The starting design is a nanobody directed at a putative pterin-4-alpha-carbinolamine dehydratase from an Elusimicrobiota bacterium. The structures and binding changes below are a computational model's predictions, not observations.

Target: MESAQKELSELADLEFTPYHPGSPIPQDEGLSIILDQLGGGWSIDAKRRLVKEFRFKDFREALAFADRVGEFAESVHHHPEITVGWGFAKVSVWTHAIDGLCESDFVFAAKVDALE

Starting nanobody: EVQLQASGGGLVQAGGSLRLSCAASGRTLKNRVMAWFRQAPGKEREFVTAISYRGNSTSYTDSVKGRFTISRDNAKNTVYLEMNSLKPEDTAVYYCATPSRPLGLSVSDESGYAYWGQGTQVTVSS

Numbering is sequential along each chain, not by an antibody scheme, and mutations always belong to the binder.

CDR1 reaches target E10 through N31 and a salt bridge from R32. CDR2 lies along the helix carrying target I33, D36 and Q37. In CDR3, P102, L103, L105 and V107 cover a largely hydrophobic surface including target L11, L14, P24, I33 and I34, while R101 pairs with target E103.

## Step 1: N31H and R32T

N31H with R32T is predicted to be neutral for binding, relative to the starting design. T32 gives up the salt bridge to target E10 and hydrogen bonds to target Q37, while H31 gains a hydrogen bond to E10. The new bonds may offset the lost charge pair. The starting design stays.

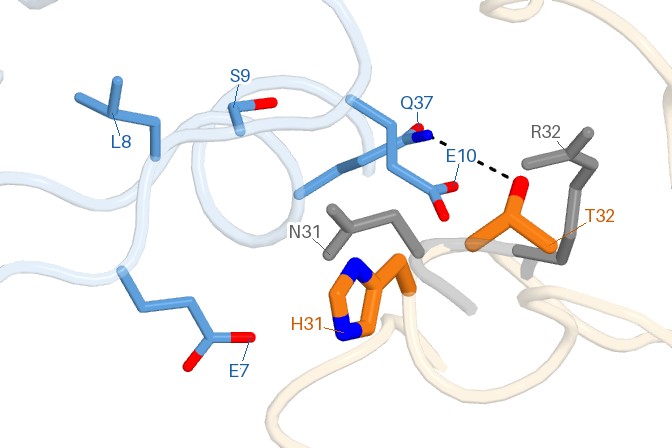
N31H and R32T near target E10 and Q37, with old side chains gray, new ones orange and target residues blue. Only one of the repeated predictions is pictured each time, with dashes for its possible hydrogen bonds; a bond that most other predictions lack is treated as absent in the text.

## Step 2: S52E and P102S

Due to S52E and P102S, the predicted interaction is badly undermined. The variant cannot be placed reliably, so only the old contacts offer clues. S52 in CDR2 hydrogen bonds to target D36, which a glutamate could repel. P102 rests against target L11 and L14, where serine offers less nonpolar surface.

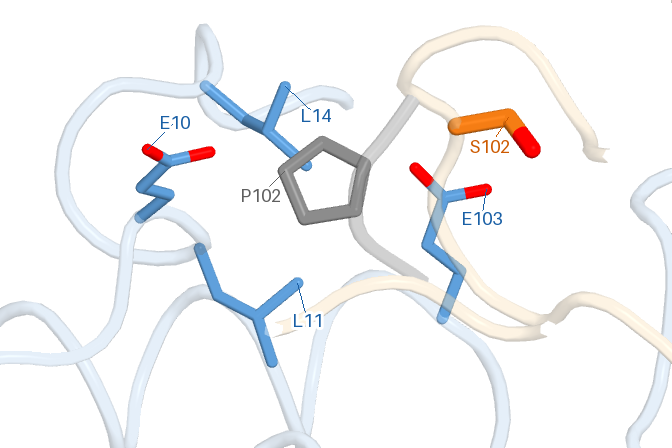
P102S, laid onto the earlier design's pose, with target E10, L11, L14 and E103.

## Step 3: L105W and V107S

Relative to the starting design, L105W with V107S is predicted to bind worse. L105 normally meets target P24 and E103, and V107 meets target I33. The new pose is uncertain, but tryptophan may be too bulky, or serine too small and polar, for this CDR3 patch.

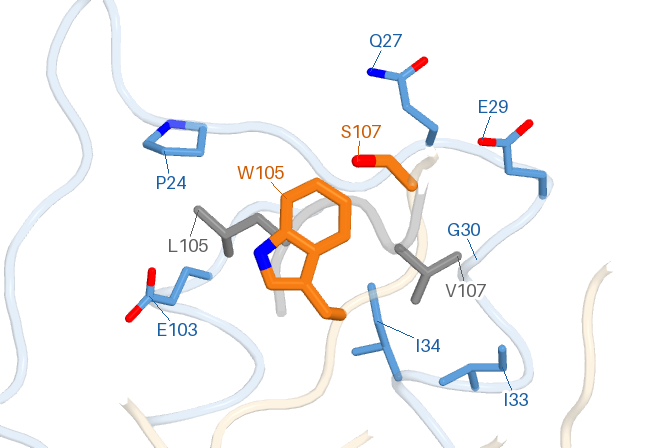
L105W and V107S, laid onto the earlier design's pose, near target P24, I33 and E103.

## Step 4: V33A and Y53R

Were the binder to take on V33A and Y53R, the expected result would be a loss of binding. V33 in CDR1 only grazes target I33 and Q37, and Y53 in CDR2 bonds to Q37 through its backbone. Without a dependable pose for the variant, these contacts explain little.

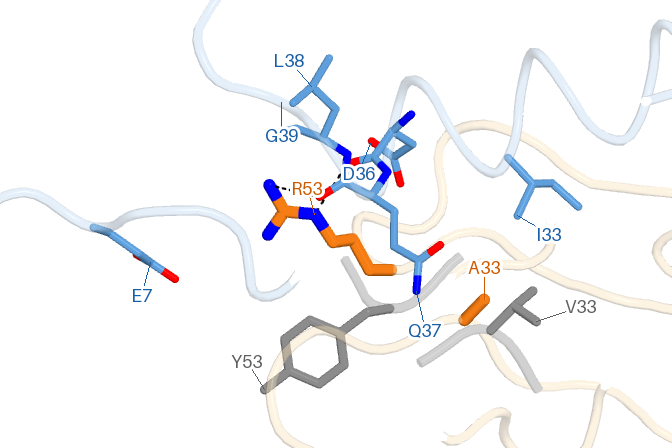
Y53R and V33A near target I33, D36 and Q37.

## Step 5: S52A and R54L

Honestly, the S52A/R54L mutant looks like a step backward in the model. Its placement is unresolved, but both original CDR2 side chains hydrogen bond to target D36, R54 to its backbone. Alanine and leucine side chains cannot do that, which plausibly accounts for the loss.

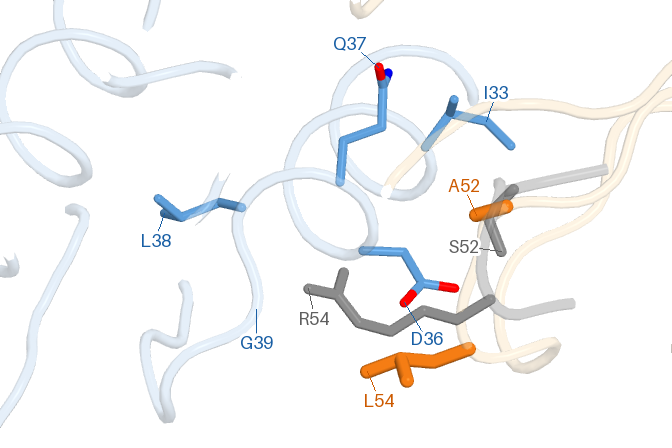
S52A and R54L around target I33, D36 and Q37.

## Step 6: Y53W and S108L

The Y53W/S108L variant is predicted to bind more tightly than the starting design. W53 keeps the backbone bond to target Q37, adds a bond to that residue's backbone, and lays its larger ring against target E7 and Q37. In CDR3, where S108 hardly reached target E29, L108 leans on it and makes a backbone bond to target Q27.

Binder L105 also gains target P26 and I34, and D109 bonds to Q27, although N56 loses a bond to target D36. The broader contact probably helps, but neither mutation can be credited alone. Both carry forward into the best design so far.

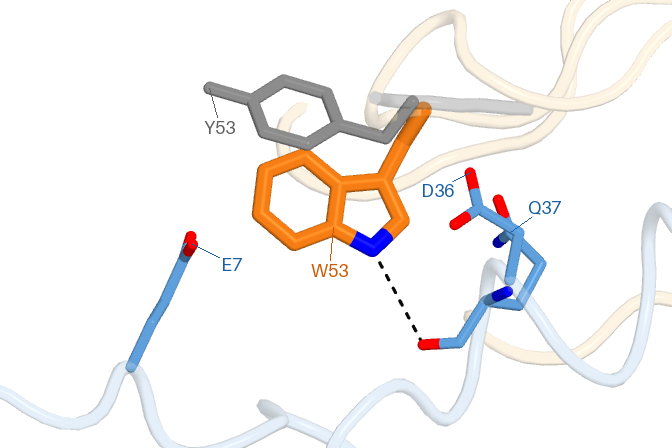
Y53W beside target E7, D36 and Q37.

## Step 7: L103I and L105E

L103I with L105E is predicted to be detrimental to binding, relative to the best design so far. I103 keeps leucine's partners, target L11, I34, E103 and F106. E105 holds only target P24, losing P26, I34 and E103. A carboxylate in a greasy site beside an acidic residue is the more obvious suspect, though it is not tested alone.

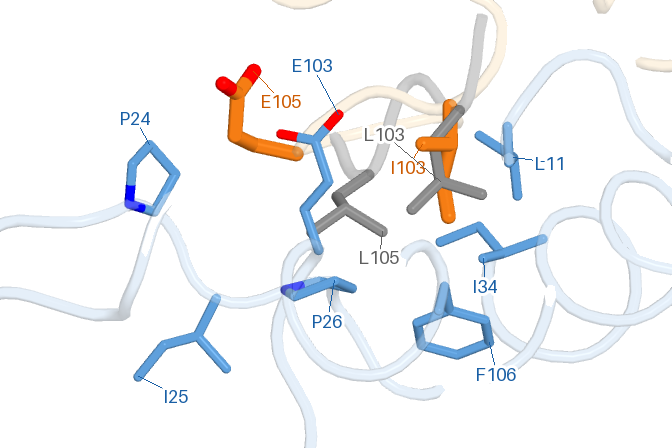
L103I and L105E among target L11, P24, P26, I34, E103 and F106.

## Step 8: V33S and P102F

Due to V33S and P102F, the modelled interaction is severely weakened, and no trustworthy pose emerges. In the best design so far, V33 sits against target I33 and Q37, and P102 against target L11 and L14. Serine sheds nonpolar surface, while phenylalanine adds bulk and removes a backbone restraint that may shape CDR3.

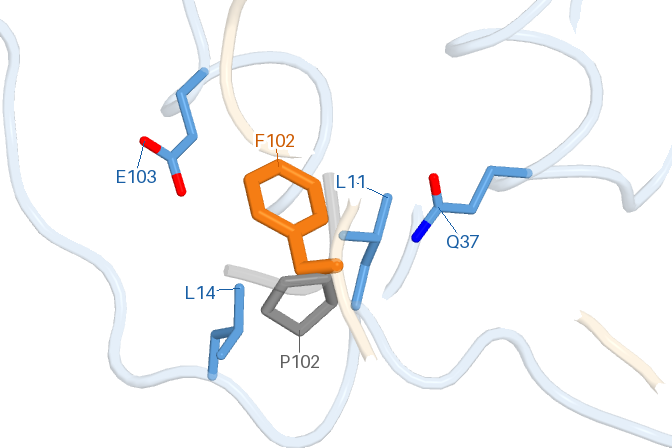
P102F near target L11, L14, Q37 and E103.

## Step 9: R32W and N56L

Relative to the best design so far, R32W with N56L is expected to bind worse. L56 keeps its backbone bond to target D36 and adds side-chain contact. W32, however, only brushes target E10, and binder P102 slips off target L11 and L14. Unlike in step 1, no new bond to E10 replaces the salt bridge, which may matter.

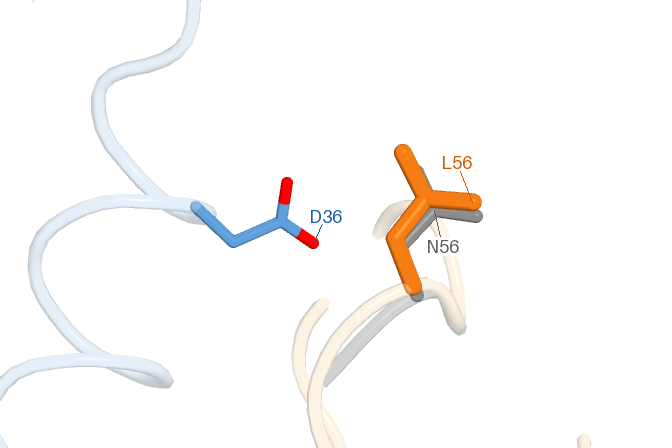
N56L next to target D36.

## Step 10: R32V and V107W

Were the binder to take on R32V and V107W, the predicted result would be a large loss of binding. The salt bridge to target E10 goes again. W107 keeps target I33 but trades I34 for E29 and G30. Binder P102 loses target L14 and L103 loses target F106, suggesting that the big ring displaces CDR3.

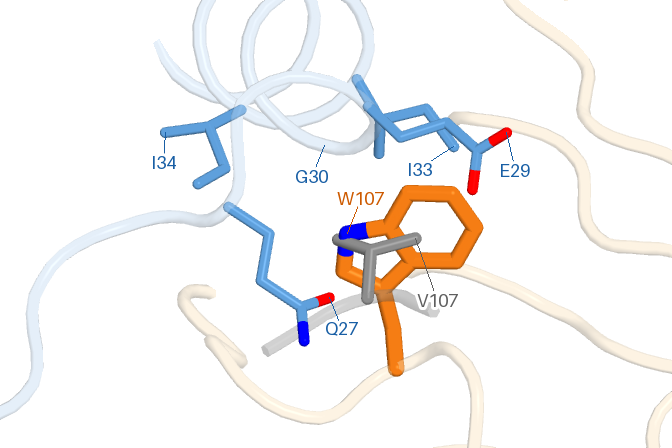
V107W near target E29, G30, I33 and I34.

## Step 11: W53L and L108Y

The W53L/L108Y mutant looks like a step backward in the prediction. L53 still touches target Q37 but loses both hydrogen bonds to it and the reach to target E7. Y108 bonds to the backbone of target E29 and touches G30, but gives up the bond to Q27. Those additions apparently cannot cover the losses.

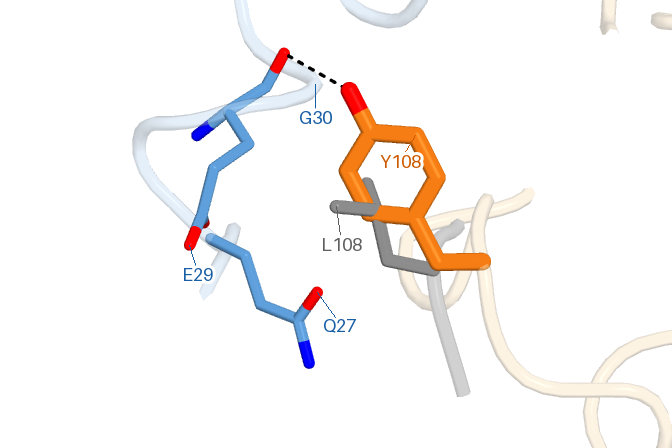
L108Y beside target Q27, E29 and G30.

## Step 12: G55D and G104L

The G55D/G104L variant is predicted to bind far more tightly than the best design so far. Both glycines made only glancing contact. Now D55 in CDR2 nestles against target D36 and bonds to it through its backbone, as do W53 and R54, and R54 also reaches target G39. In CDR3, the L104 backbone bonds to target Q37. Binder N31 and W53 lose their backbone bonds to Q37, and S57 its bond to target S32.

Placing aspartate beside D36 should cost something, so charge is an unlikely explanation. Replacing flexible glycines may instead settle the loops into shapes suited to backbone bonding. Both mutations carry forward, their separate contributions unknown.

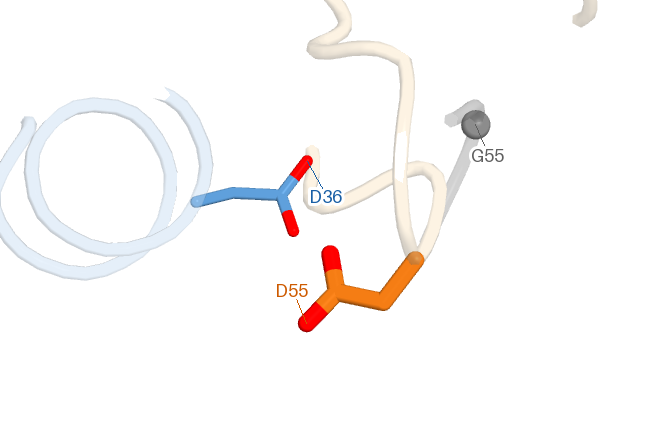
G55D beside target D36, with the old binder laid onto the new pose.

## Step 13: N31L and L104M

N31L with L104M is expected to be detrimental to binding, compared with the new best design. M104 keeps the backbone bond to target Q37. L31 loses what little contact N31 had with target E10, and binder W53 loses its backbone bond to target D36. These small changes leave the cause unclear.

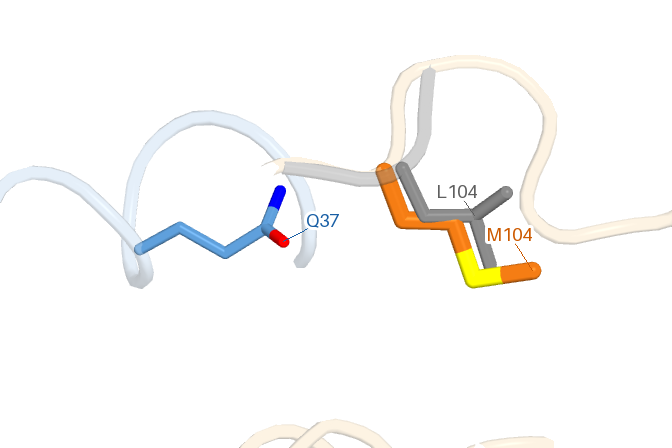
L104M beside target Q37.

## Step 14: R54Y and P102R

Due to R54Y and P102R, the predicted interaction is undermined. Y54 lies against target G39 and G40 but loses arginine's bonds to the backbone of target D36 and Q37. R102 abandons target E10, L11 and L14, and binder R101 loses its salt bridge to target E103. Either set of losses could be responsible.

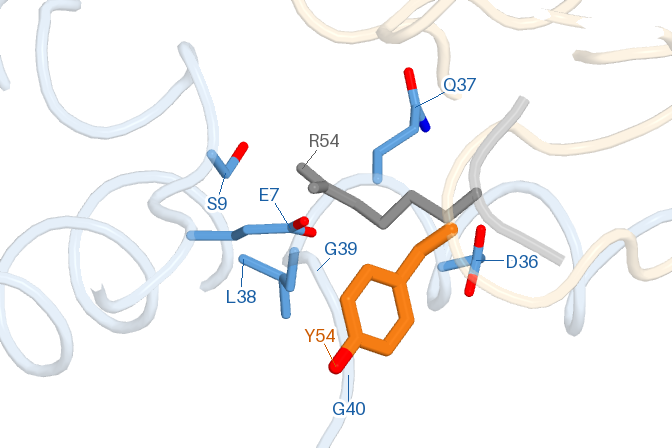
R54Y near target D36, Q37, G39 and G40.

## Step 15: L105S and S106Y

Relative to the best design so far, L105S with S106Y is predicted to bind much worse. L105 has been nested among target P24, I25, P26, I34, E103 and F106, with a backbone bond to target Q27. S105 offers just a hydrogen bond to E103. Y106 reaches target P24, where serine only skimmed Q27, but seems unable to replace that hydrophobic anchor.

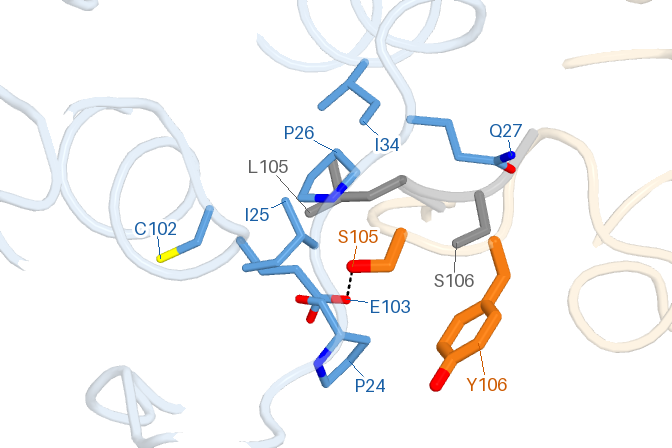
L105S and S106Y near target P24, P26, Q27, I34 and E103.

## Step 16: L104F and V107I

Were the binder to take on L104F and V107I, binding would be expected to weaken. F104 keeps the backbone bond to target Q37, and I107 still meets target I33 and I34. Yet binder positions 105 and 107 both lose their backbone bonds to target Q27, so extra bulk may nudge CDR3 out of alignment.

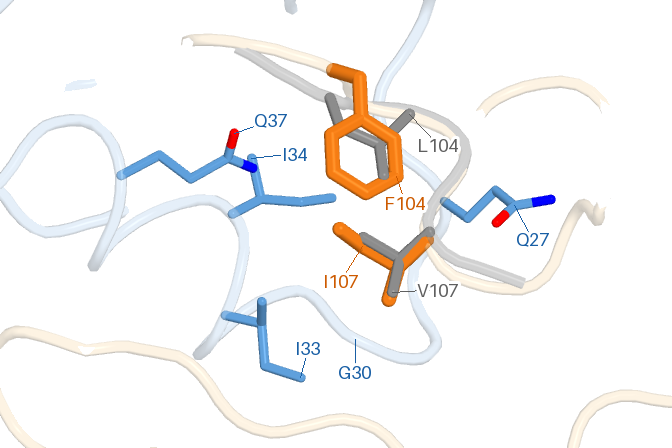
V107I and L104F near target Q27, I33, I34 and Q37.

## Step 17: R54S and L105F

The R54S/L105F mutant looks like a big step backward in the model. S54 bonds to target D36 but loses arginine's bonds to the target backbone and its contact with G39. F105 keeps the target P24 to P26 stretch but loses I34 and F106, and binder V107 loses target I34 and Q27. Being hydrophobic is apparently not enough here, though the two effects cannot be separated.

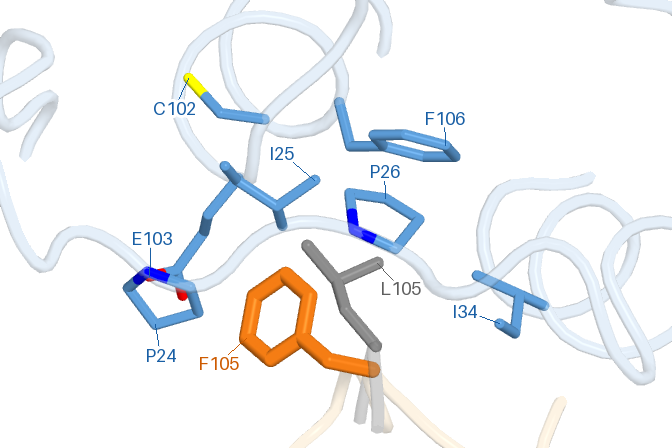
L105F among target P24, I25, P26, I34 and F106.

## Step 18: S106K and D109S

The S106K/D109S variant is predicted to bind less tightly than the best design so far. In CDR3, K106 makes fuller contact with target Q27 than serine did, and S109 preserves aspartate's hydrogen bond to it. The contacts do not explain this loss.

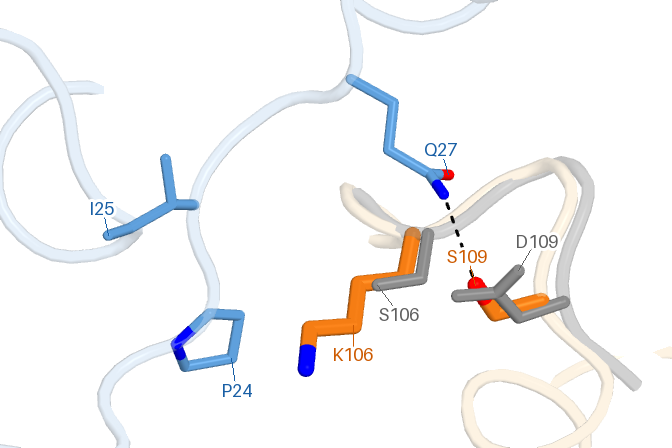
S106K and D109S near target P24, I25 and Q27.

## What this target wants

The best design overall comes from step 12. It carries Y53W, G55D, G104L and S108L, has a confidently modelled interface, and is predicted to bind far better than the start.

Final nanobody: EVQLQASGGGLVQAGGSLRLSCAASGRTLKNRVMAWFRQAPGKEREFVTAISWRDNSTSYTDSVKGRFTISRDNAKNTVYLEMNSLKPEDTAVYYCATPSRPLLLSVLDESGYAYWGQGTQVTVSS

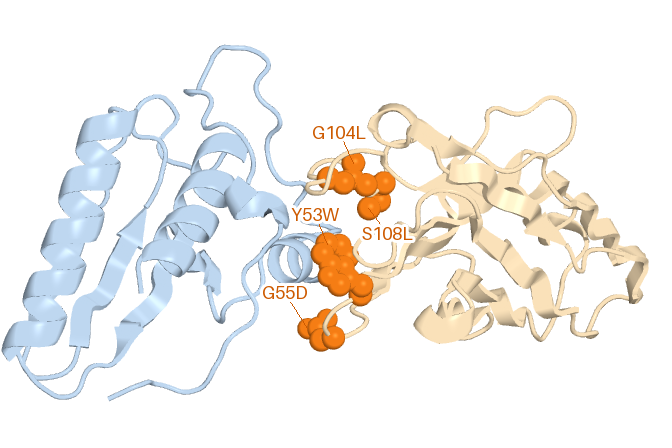
The final complex, target pale blue and binder pale orange, with side chains that differ from the start as orange spheres.

Every step changes two residues, so individual preferences are inferences. In CDR3, the predictions favor compact nonpolar side chains: P102 against target L11 and L14, L103 against L11 and F106, L105 between the P24 to P26 loop and I34, and V107 against I33 and I34. They also favor L104 and L108, whose backbones bond to target Q37 and Q27, and an intact salt bridge from R101 to target E103.

In CDR2, the predictions favor hydrogen bonds around target D36 and Q37, from a small polar S52, an aromatic W53, a long R54 and the backbone of D55. In CDR1, they favor nonpolar V33 and a polar partner for target E10, either R32 or possibly H31.

The predictions argue against replacing P102 or R54, putting polar or aromatic residues at 105, resizing V107, or leaving target E10 without a partner. Every variant doing so is predicted to bind worse.